The target is a bacillibactin transport regulator from Sphingobacterium spiritivorum, and the sequence used may represent only one of its domains. The site is a largely helical surface, flanked by loops, where aromatic and aliphatic side chains lie among charged ones.

Target sequence: MVRAITGQSASNFIYQHLLAEAKSNLVQSDDTIAQIAARLRFSDQSYFGRFFRKHAGMTPAQFRQQHTQAI

The binder is an antibody Fv with heavy (HC) and light (LC) chains, numbered sequentially along each chain rather than by an antibody convention.

Starting design: VH: QVQLVQSGAEVKKPGASVKVSCKASGYNFRFFLINWVRQAPGQGLEWMGWIFPGIGETNYAQKVQGRVTMTADTSTSTAYMDLRSLRSDDTAVYYCARFPLTGAISPEFLKSVWGQGTTVTVSS VL: DIVMTQTPLSLSVTPGQPASISCKSSQSLLDSNGNTHFYWYLQKPGQPPQLLIYEVSNRASGVPDRFSGSGSGTDFTLKISRVEAEDVGIYYCMQDLNVPFTFGQGTKVEIK

A model of the two together, with the target as the first chain:
Amino acid sequence: MVRAITGQSASNFIYQHLLAEAKSNLVQSDDTIAQIAARLRFSDQSYFGRFFRKHAGMTPAQFRQQHTQAI
Amino acid sequence: QVQLVQSGAEVKKPGASVKVSCKASGYNFRFFLINWVRQAPGQGLEWMGWIFPGIGETNYAQKVQGRVTMTADTSTSTAYMDLRSLRSDDTAVYYCARFPLTGAISPEFLKSVWGQGTTVTVSS
Amino acid sequence: DIVMTQTPLSLSVTPGQPASISCKSSQSLLDSNGNTHFYWYLQKPGQPPQLLIYEVSNRASGVPDRFSGSGSGTDFTLKISRVEAEDVGIYYCMQDLNVPFTFGQGTKVEIK
């Protein structure tokens, strides 16, 4: 049974899982932002960028740069 | 062309089990919930639970908790609902459905799709 | 559990006349992000349910503009400006804010 904890809906559960998959693709591959958006079934890169910024607080490019600097 | 296609009608005796299949096509099966909803003859819609196929996470309605198992096979894009210890009041049409997501940014997340329904009759 | 209460449960309408269906939830359907988890479905005879309205007032793809939704918080309304023969069926309100997801009892709309 899903527990609704502090405004977390089934939609938000799905968005958080999708965000985690997006983050994994950004860090673990050299795929373009457009390729990642297409793999995750966003109708275009603009929708993916807005989704990612809304849920992660930064752009996909910013996230990738931030998480690959530790090399 | 998002589509959900269900297995055929079943007739069962009380105490038996039924397993209904729901094959998805036209979208990435791993990223969307499959909800199961039933409708007894002449009655309204009753949500039974959902499965998230990407990780197999489930949520069941209290009324069927302990009697239901929902699974998904991502290699065939097929969800299953197994209802055990059947009773006459489990007689219903069983639907699988993908619901629209609230707060959707992308039109893909707003699609609503229902299977054609599977009639399960439980009679002694 | 969030209880969804529809009124009326049955409605007989002369073709071309308006119809209105009310749904009240036992608690607010507004989430912390400002989205309202409220939907209208139509189940035509012999068919699975189909989405009419999502998030209170947005028509789903292909839904005619004679259908409109309104409301907020706990009180919601579906209006059909001019009922046509193809609008016959059972209308359900639905929430997905909390599990279990719940539907209203349904409103049967038929032509008089």

All structures and binding effects described here are computed rather than measured. Each mutant is made from and compared with the template, the best design up to that point.

## HC R30M

The R30M mutant is a poorer predicted binder and is set aside. In CDR-H1, HC Arg30 forms a salt bridge with target Glu21, whereas methionine only grazes target His17. A neutral side chain probably suits this acidic spot less well.

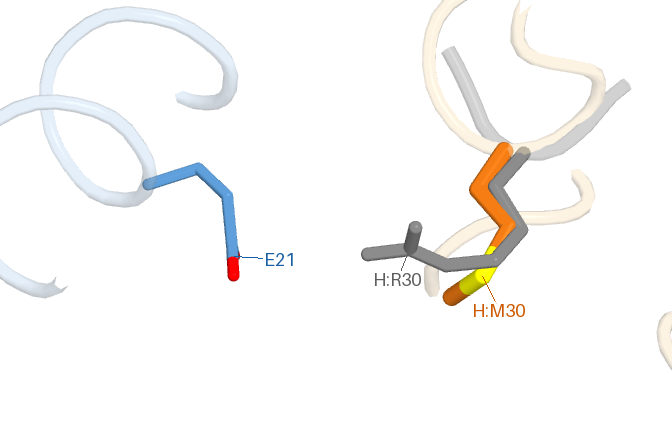
HC R30M beside target Glu21, with the old side chain in gray, the new one in orange and target residues in blue. These views use one predicted model apiece and draw its polar contacts as dashes; some don't hold up in repeat predictions, and the text doesn't count them.

## HC F31Y

F31Y leaves predicted binding about the same, so the template stands. HC Phe31 rests against target His17, Leu18, Glu21 and Leu40, and tyrosine retains the leucine contacts. The salt bridge from HC Arg30 also disappears, suggesting that it is not indispensable in itself.

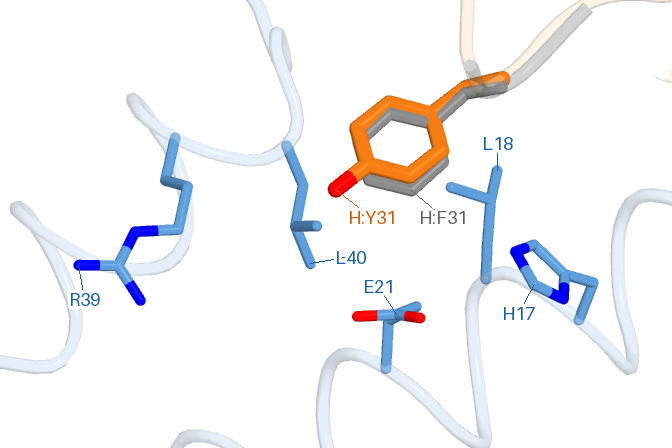
HC F31Y with target His17, Leu18, Glu21, Arg39 and Leu40.

## HC G103D

G103D comes out ahead in the prediction and becomes the template. HC Gly103, in CDR-H3, only brushes target Tyr15 and Lys54. Aspartate makes a salt bridge and a backbone hydrogen bond with Lys54, so charge pairing is a plausible source of the gain.

Other contacts rearrange too. HC Ile105 reaches target Phe51, and LC Leu97 gains a backbone hydrogen bond to target Arg3. HC Phe31, HC Ala104 and LC Phe101 lose their hold on target Leu40, Tyr15 and Ala10, respectively.

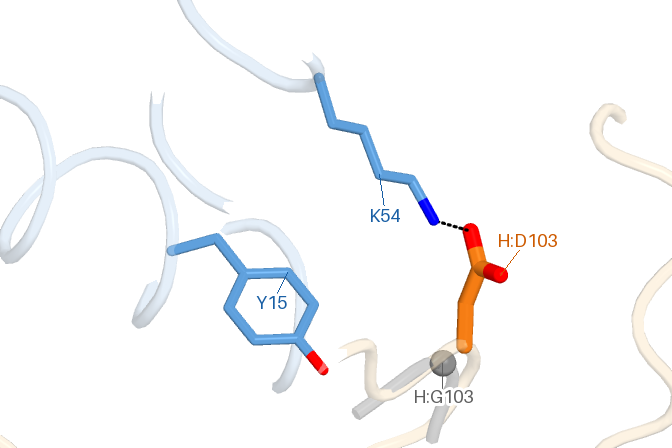
HC G103D with target Tyr15 and Lys54.

## LC N98D

With N98D, the prediction is essentially unchanged, and the mutation is not kept. LC Asn98, in CDR-L3, skims target Arg3, while aspartate finds no stable partner. Placing an acid near a basic residue does not guarantee a salt bridge.

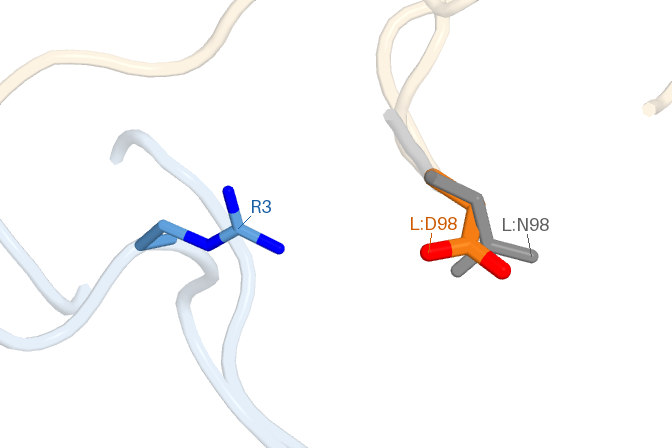
LC N98D near target Arg3.

## HC E108T

By the model, E108T is less likely to bind, and it is dropped. HC Glu108, in CDR-H3, lightly touches target Arg41. Threonine grazes target Arg41, Phe42 and Ser43, and the bond between LC Leu97 and target Arg3 is lost. Glutamate may offer a longer-range attraction to Arg41 that a neutral residue cannot.

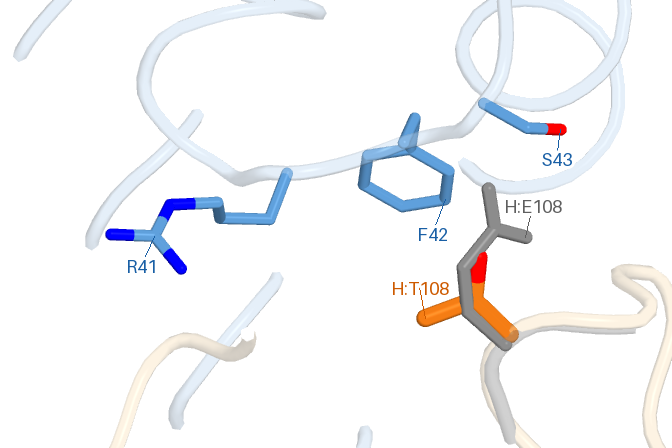
HC E108T with target Arg41, Phe42 and Ser43.

## HC E108F

E108F falls far behind in the prediction and is discarded. Phenylalanine lies against target Arg41 more fully than glutamate does, and HC Ala104 regains its backbone hydrogen bond to target Tyr15, although LC Leu97 again releases target Arg3. Both replacements remove the negative charge, which may matter more here than added contact.

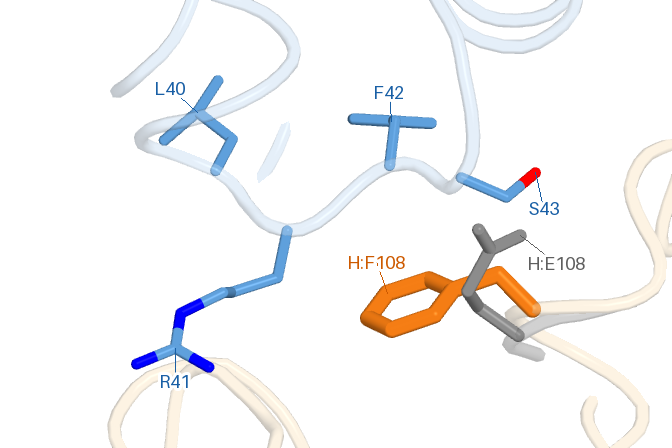
HC E108F with target Leu40, Arg41, Phe42 and Ser43.

## LC L97K

The L97K mutant is about level with the template in predicted binding and is not adopted. Lysine has no lasting target contact, giving up the backbone hydrogen bond from LC Leu97 to target Arg3. That bond therefore seems dispensable, and its loss is unlikely to explain the results at HC position 108.

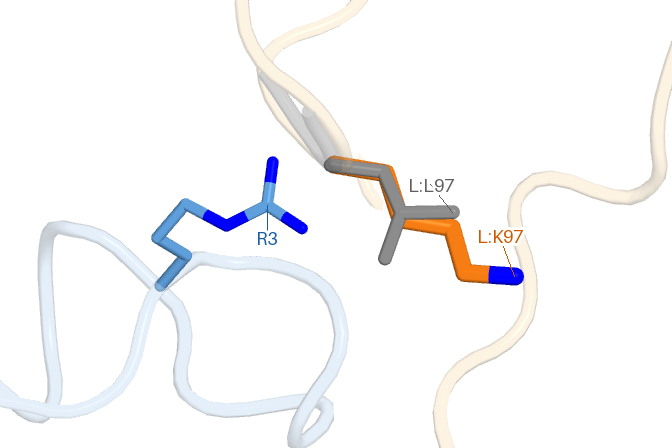
LC L97K near target Arg3.

## LC L97Y

L97Y gives a better predicted binder and is carried forward. Tyrosine trades the bond to target Arg3 for light contact with target Ile5, Thr6 and Gly7. Nearby, HC Trp50 settles against target Ala4, while LC Asp31 contacts target Gln8 and LC Ser32 hydrogen-bonds to it.

The gain comes despite losing the contact between HC Leu101 and target Ser11 and the salt bridge between HC Asp103 and target Lys54. The ring may act indirectly, helping the target's N-terminal stretch seat against the antibody.

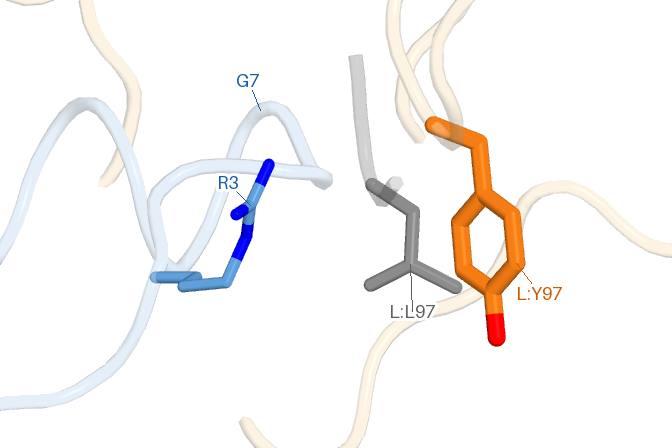
LC L97Y with target Arg3 and Gly7.

## HC I105L

I105L comes out behind in the prediction, leaving the template in place. HC Ile105, in CDR-H3, lies against target Arg50, Phe51 and Lys54, but leucine keeps only Lys54. Since the two residues are isomers, shape is the likely cause: leucine branches one carbon farther from the backbone.

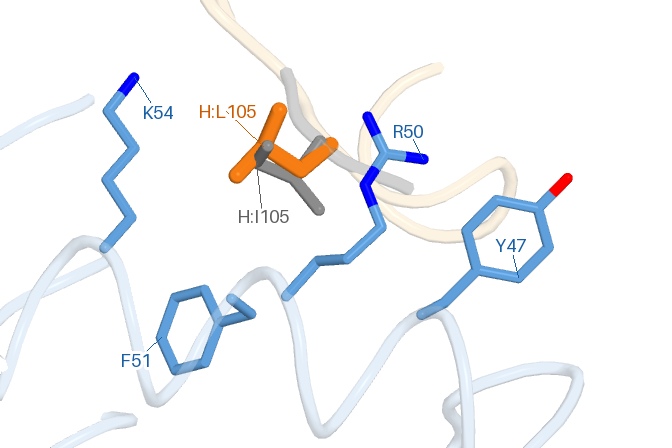
HC I105L with target Tyr47, Arg50, Phe51 and Lys54.

## HC I105T

The model finds I105T more likely to bind, and this mutant takes over as the template. Threonine gives up isoleucine's contact with target Arg50 but holds target Phe51 and Lys54. It preserves branching at the beta carbon in a smaller, more polar side chain, which may fit better between an aromatic ring and a charged residue.

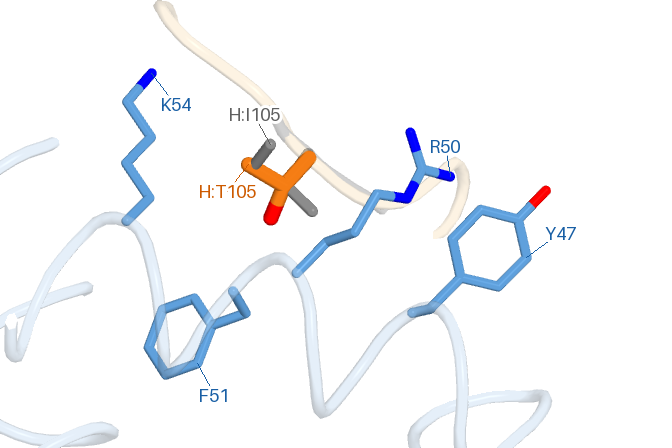
HC I105T with target Tyr47, Arg50, Phe51 and Lys54.

## HC P107H

P107H makes a much poorer predicted binder and is not retained. Both HC Pro107 and histidine rest on target Tyr47, so the contacts do not explain the drop. Proline's restricted backbone may help to shape CDR-H3.

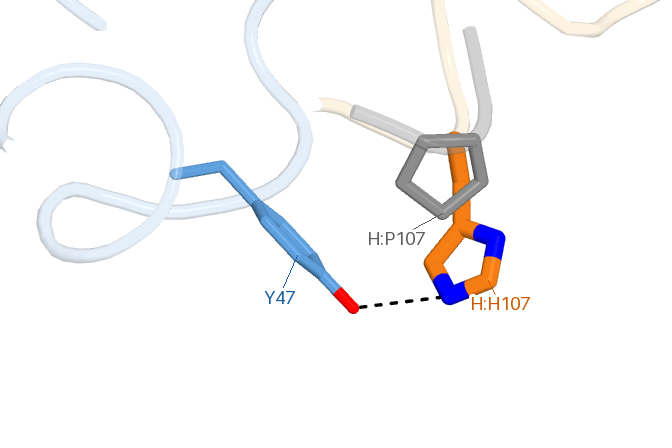
HC P107H against target Tyr47.

## HC F109V

With F109V, the antibody is far less likely to bind, by the model, so phenylalanine stays. HC Phe109, in CDR-H3, nestles among target Tyr15, Leu18, Phe42 and Phe51, whereas the valine mutant cannot be placed reliably on the target. Valine is hydrophobic but presumably too small to span this cluster.

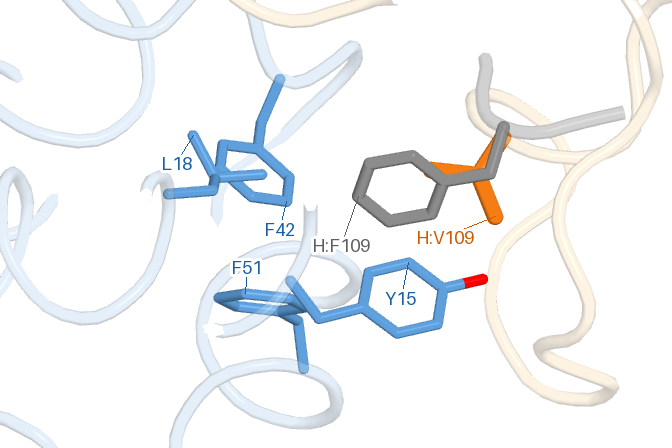
HC F109V with target Tyr15, Leu18, Phe42 and Phe51.

## LC F101P

The prediction puts F101P far behind, and it is set aside. LC Phe101, in CDR-L3, only brushes target Gly7, and proline makes no persistent contact. Yet the antibody shifts, separating HC Trp50, Ile55 and Asp103 from target Ala4, Phe13 and Lys54, respectively. Phenylalanine may support the antibody's own loop arrangement, or proline may distort it.

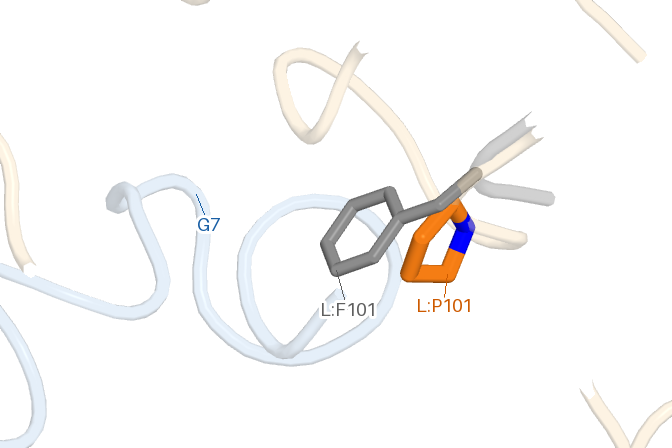
LC F101P near target Gly7.

## HC S106R

S106R is a far poorer predicted binder and goes no further. HC Ser106, in CDR-H3, tucks against target Phe42 and Tyr47, while the arginine mutant has no dependable binding orientation. A long, charged side chain probably cannot fit against these rings.

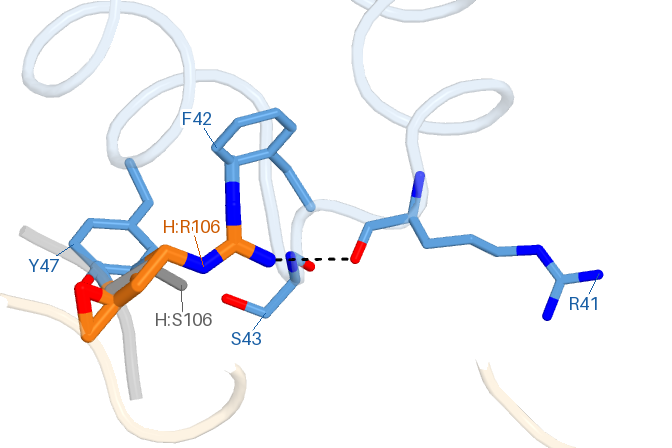
HC S106R with target Arg41, Phe42, Ser43 and Tyr47.

## HC T105F

T105F comes out far behind in the prediction, so threonine remains. Phenylalanine keeps the contacts with target Phe51 and Lys54 and adds target His55, while HC Thr102 gains a hydrogen bond to target Ser11. However, HC Asp103 loses its backbone hydrogen bond to target Lys54. The bulky ring may displace the loop, consistent with a preference for compact, beta-branched residues here.

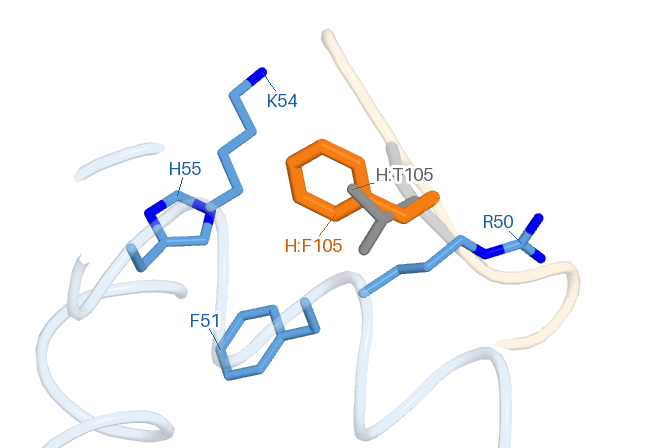
HC T105F with target Arg50, Phe51, Lys54 and His55.

## HC L101S

By the model, L101S is much less likely to bind, and leucine is kept. HC Leu101, in CDR-H3, covers target Ser11, Ile14 and Tyr15. With serine, no credible arrangement of the complex emerges, probably because a small polar residue leaves this hydrophobic surface unfilled.

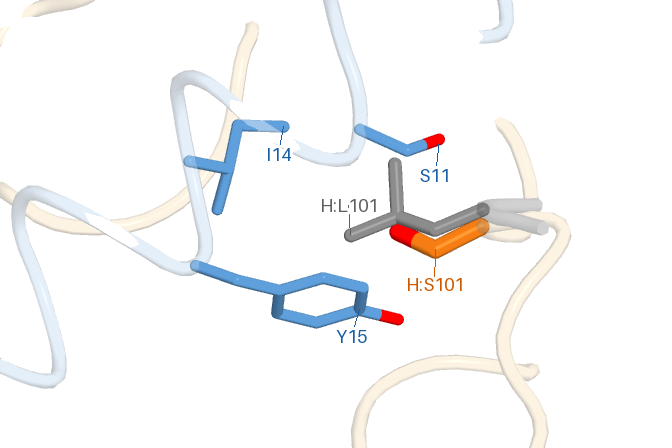
HC L101S with target Ser11, Ile14 and Tyr15.

## HC I55L

I55L makes little difference to predicted binding, and the template is unchanged. HC Ile55, in CDR-H2, lies against target Phe13 and His17, as does leucine. This position appears less sensitive to branching than HC position 105.

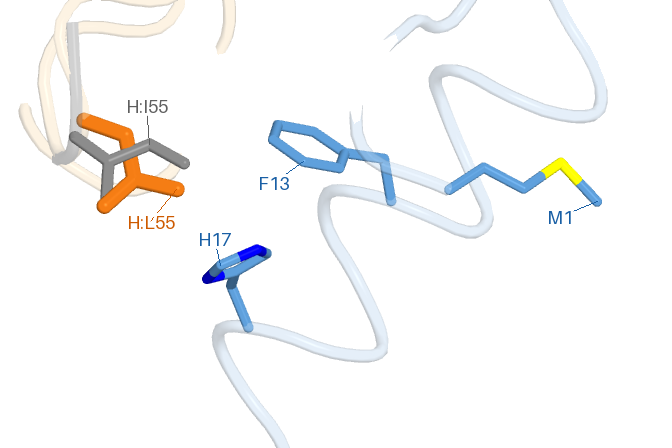
HC I55L with target Met1, Phe13 and His17.

## The resulting design

The best design combines HC G103D, HC I105T and LC L97Y. It is a far better predicted binder than the starting antibody, and its interface is modelled with confidence.

Final design: VH: QVQLVQSGAEVKKPGASVKVSCKASGYNFRFFLINWVRQAPGQGLEWMGWIFPGIGETNYAQKVQGRVTMTADTSTSTAYMDLRSLRSDDTAVYYCARFPLTDATSPEFLKSVWGQGTTVTVSS VL: DIVMTQTPLSLSVTPGQPASISCKSSQSLLDSNGNTHFYWYLQKPGQPPQLLIYEVSNRASGVPDRFSGSGSGTDFTLKISRVEAEDVGIYYCMQDYNVPFTFGQGTKVEIK

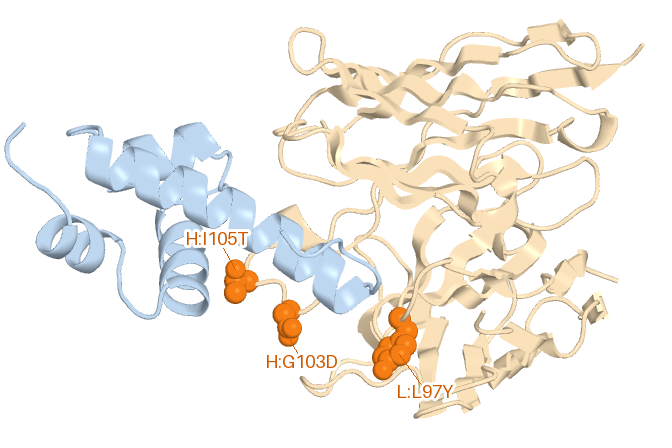
The final complex, with the target in pale blue, the binder in pale orange and side chains that differ from the start as orange spheres.

## What the target asks of a binder

The predictions favor a hydrophobic core supplied by CDR-H3: leucine at HC 101 over target Ile14 and Tyr15, and phenylalanine at HC 109 among target Tyr15, Leu18, Phe42 and Phe51. Between them, they favor threonine at HC 105 against target Phe51 and Lys54, a small serine at HC 106, and proline at HC 107 on target Tyr47. HC Phe31, Phe52 and Ile55 extend the interface around target His17, with tyrosine tolerated at 31 and leucine at 55.

At the rim, the preferred residues complement the target's charges, even where no salt bridge persists: HC Arg30 by target Glu21, HC Asp103 by target Lys54, and HC Glu108 near target Arg41. Tyrosine is favored at LC 97, where CDR-L3 finally makes backbone-to-backbone hydrogen bonds with target Ile5 and Gly7, and phenylalanine at LC 101.

The predictions argue against shrinking the hydrophobic anchors, adding bulk at HC 105 or 106, neutralizing HC Arg30 or Glu108, and replacing HC Pro107 or LC Phe101 merely because their target contacts look modest.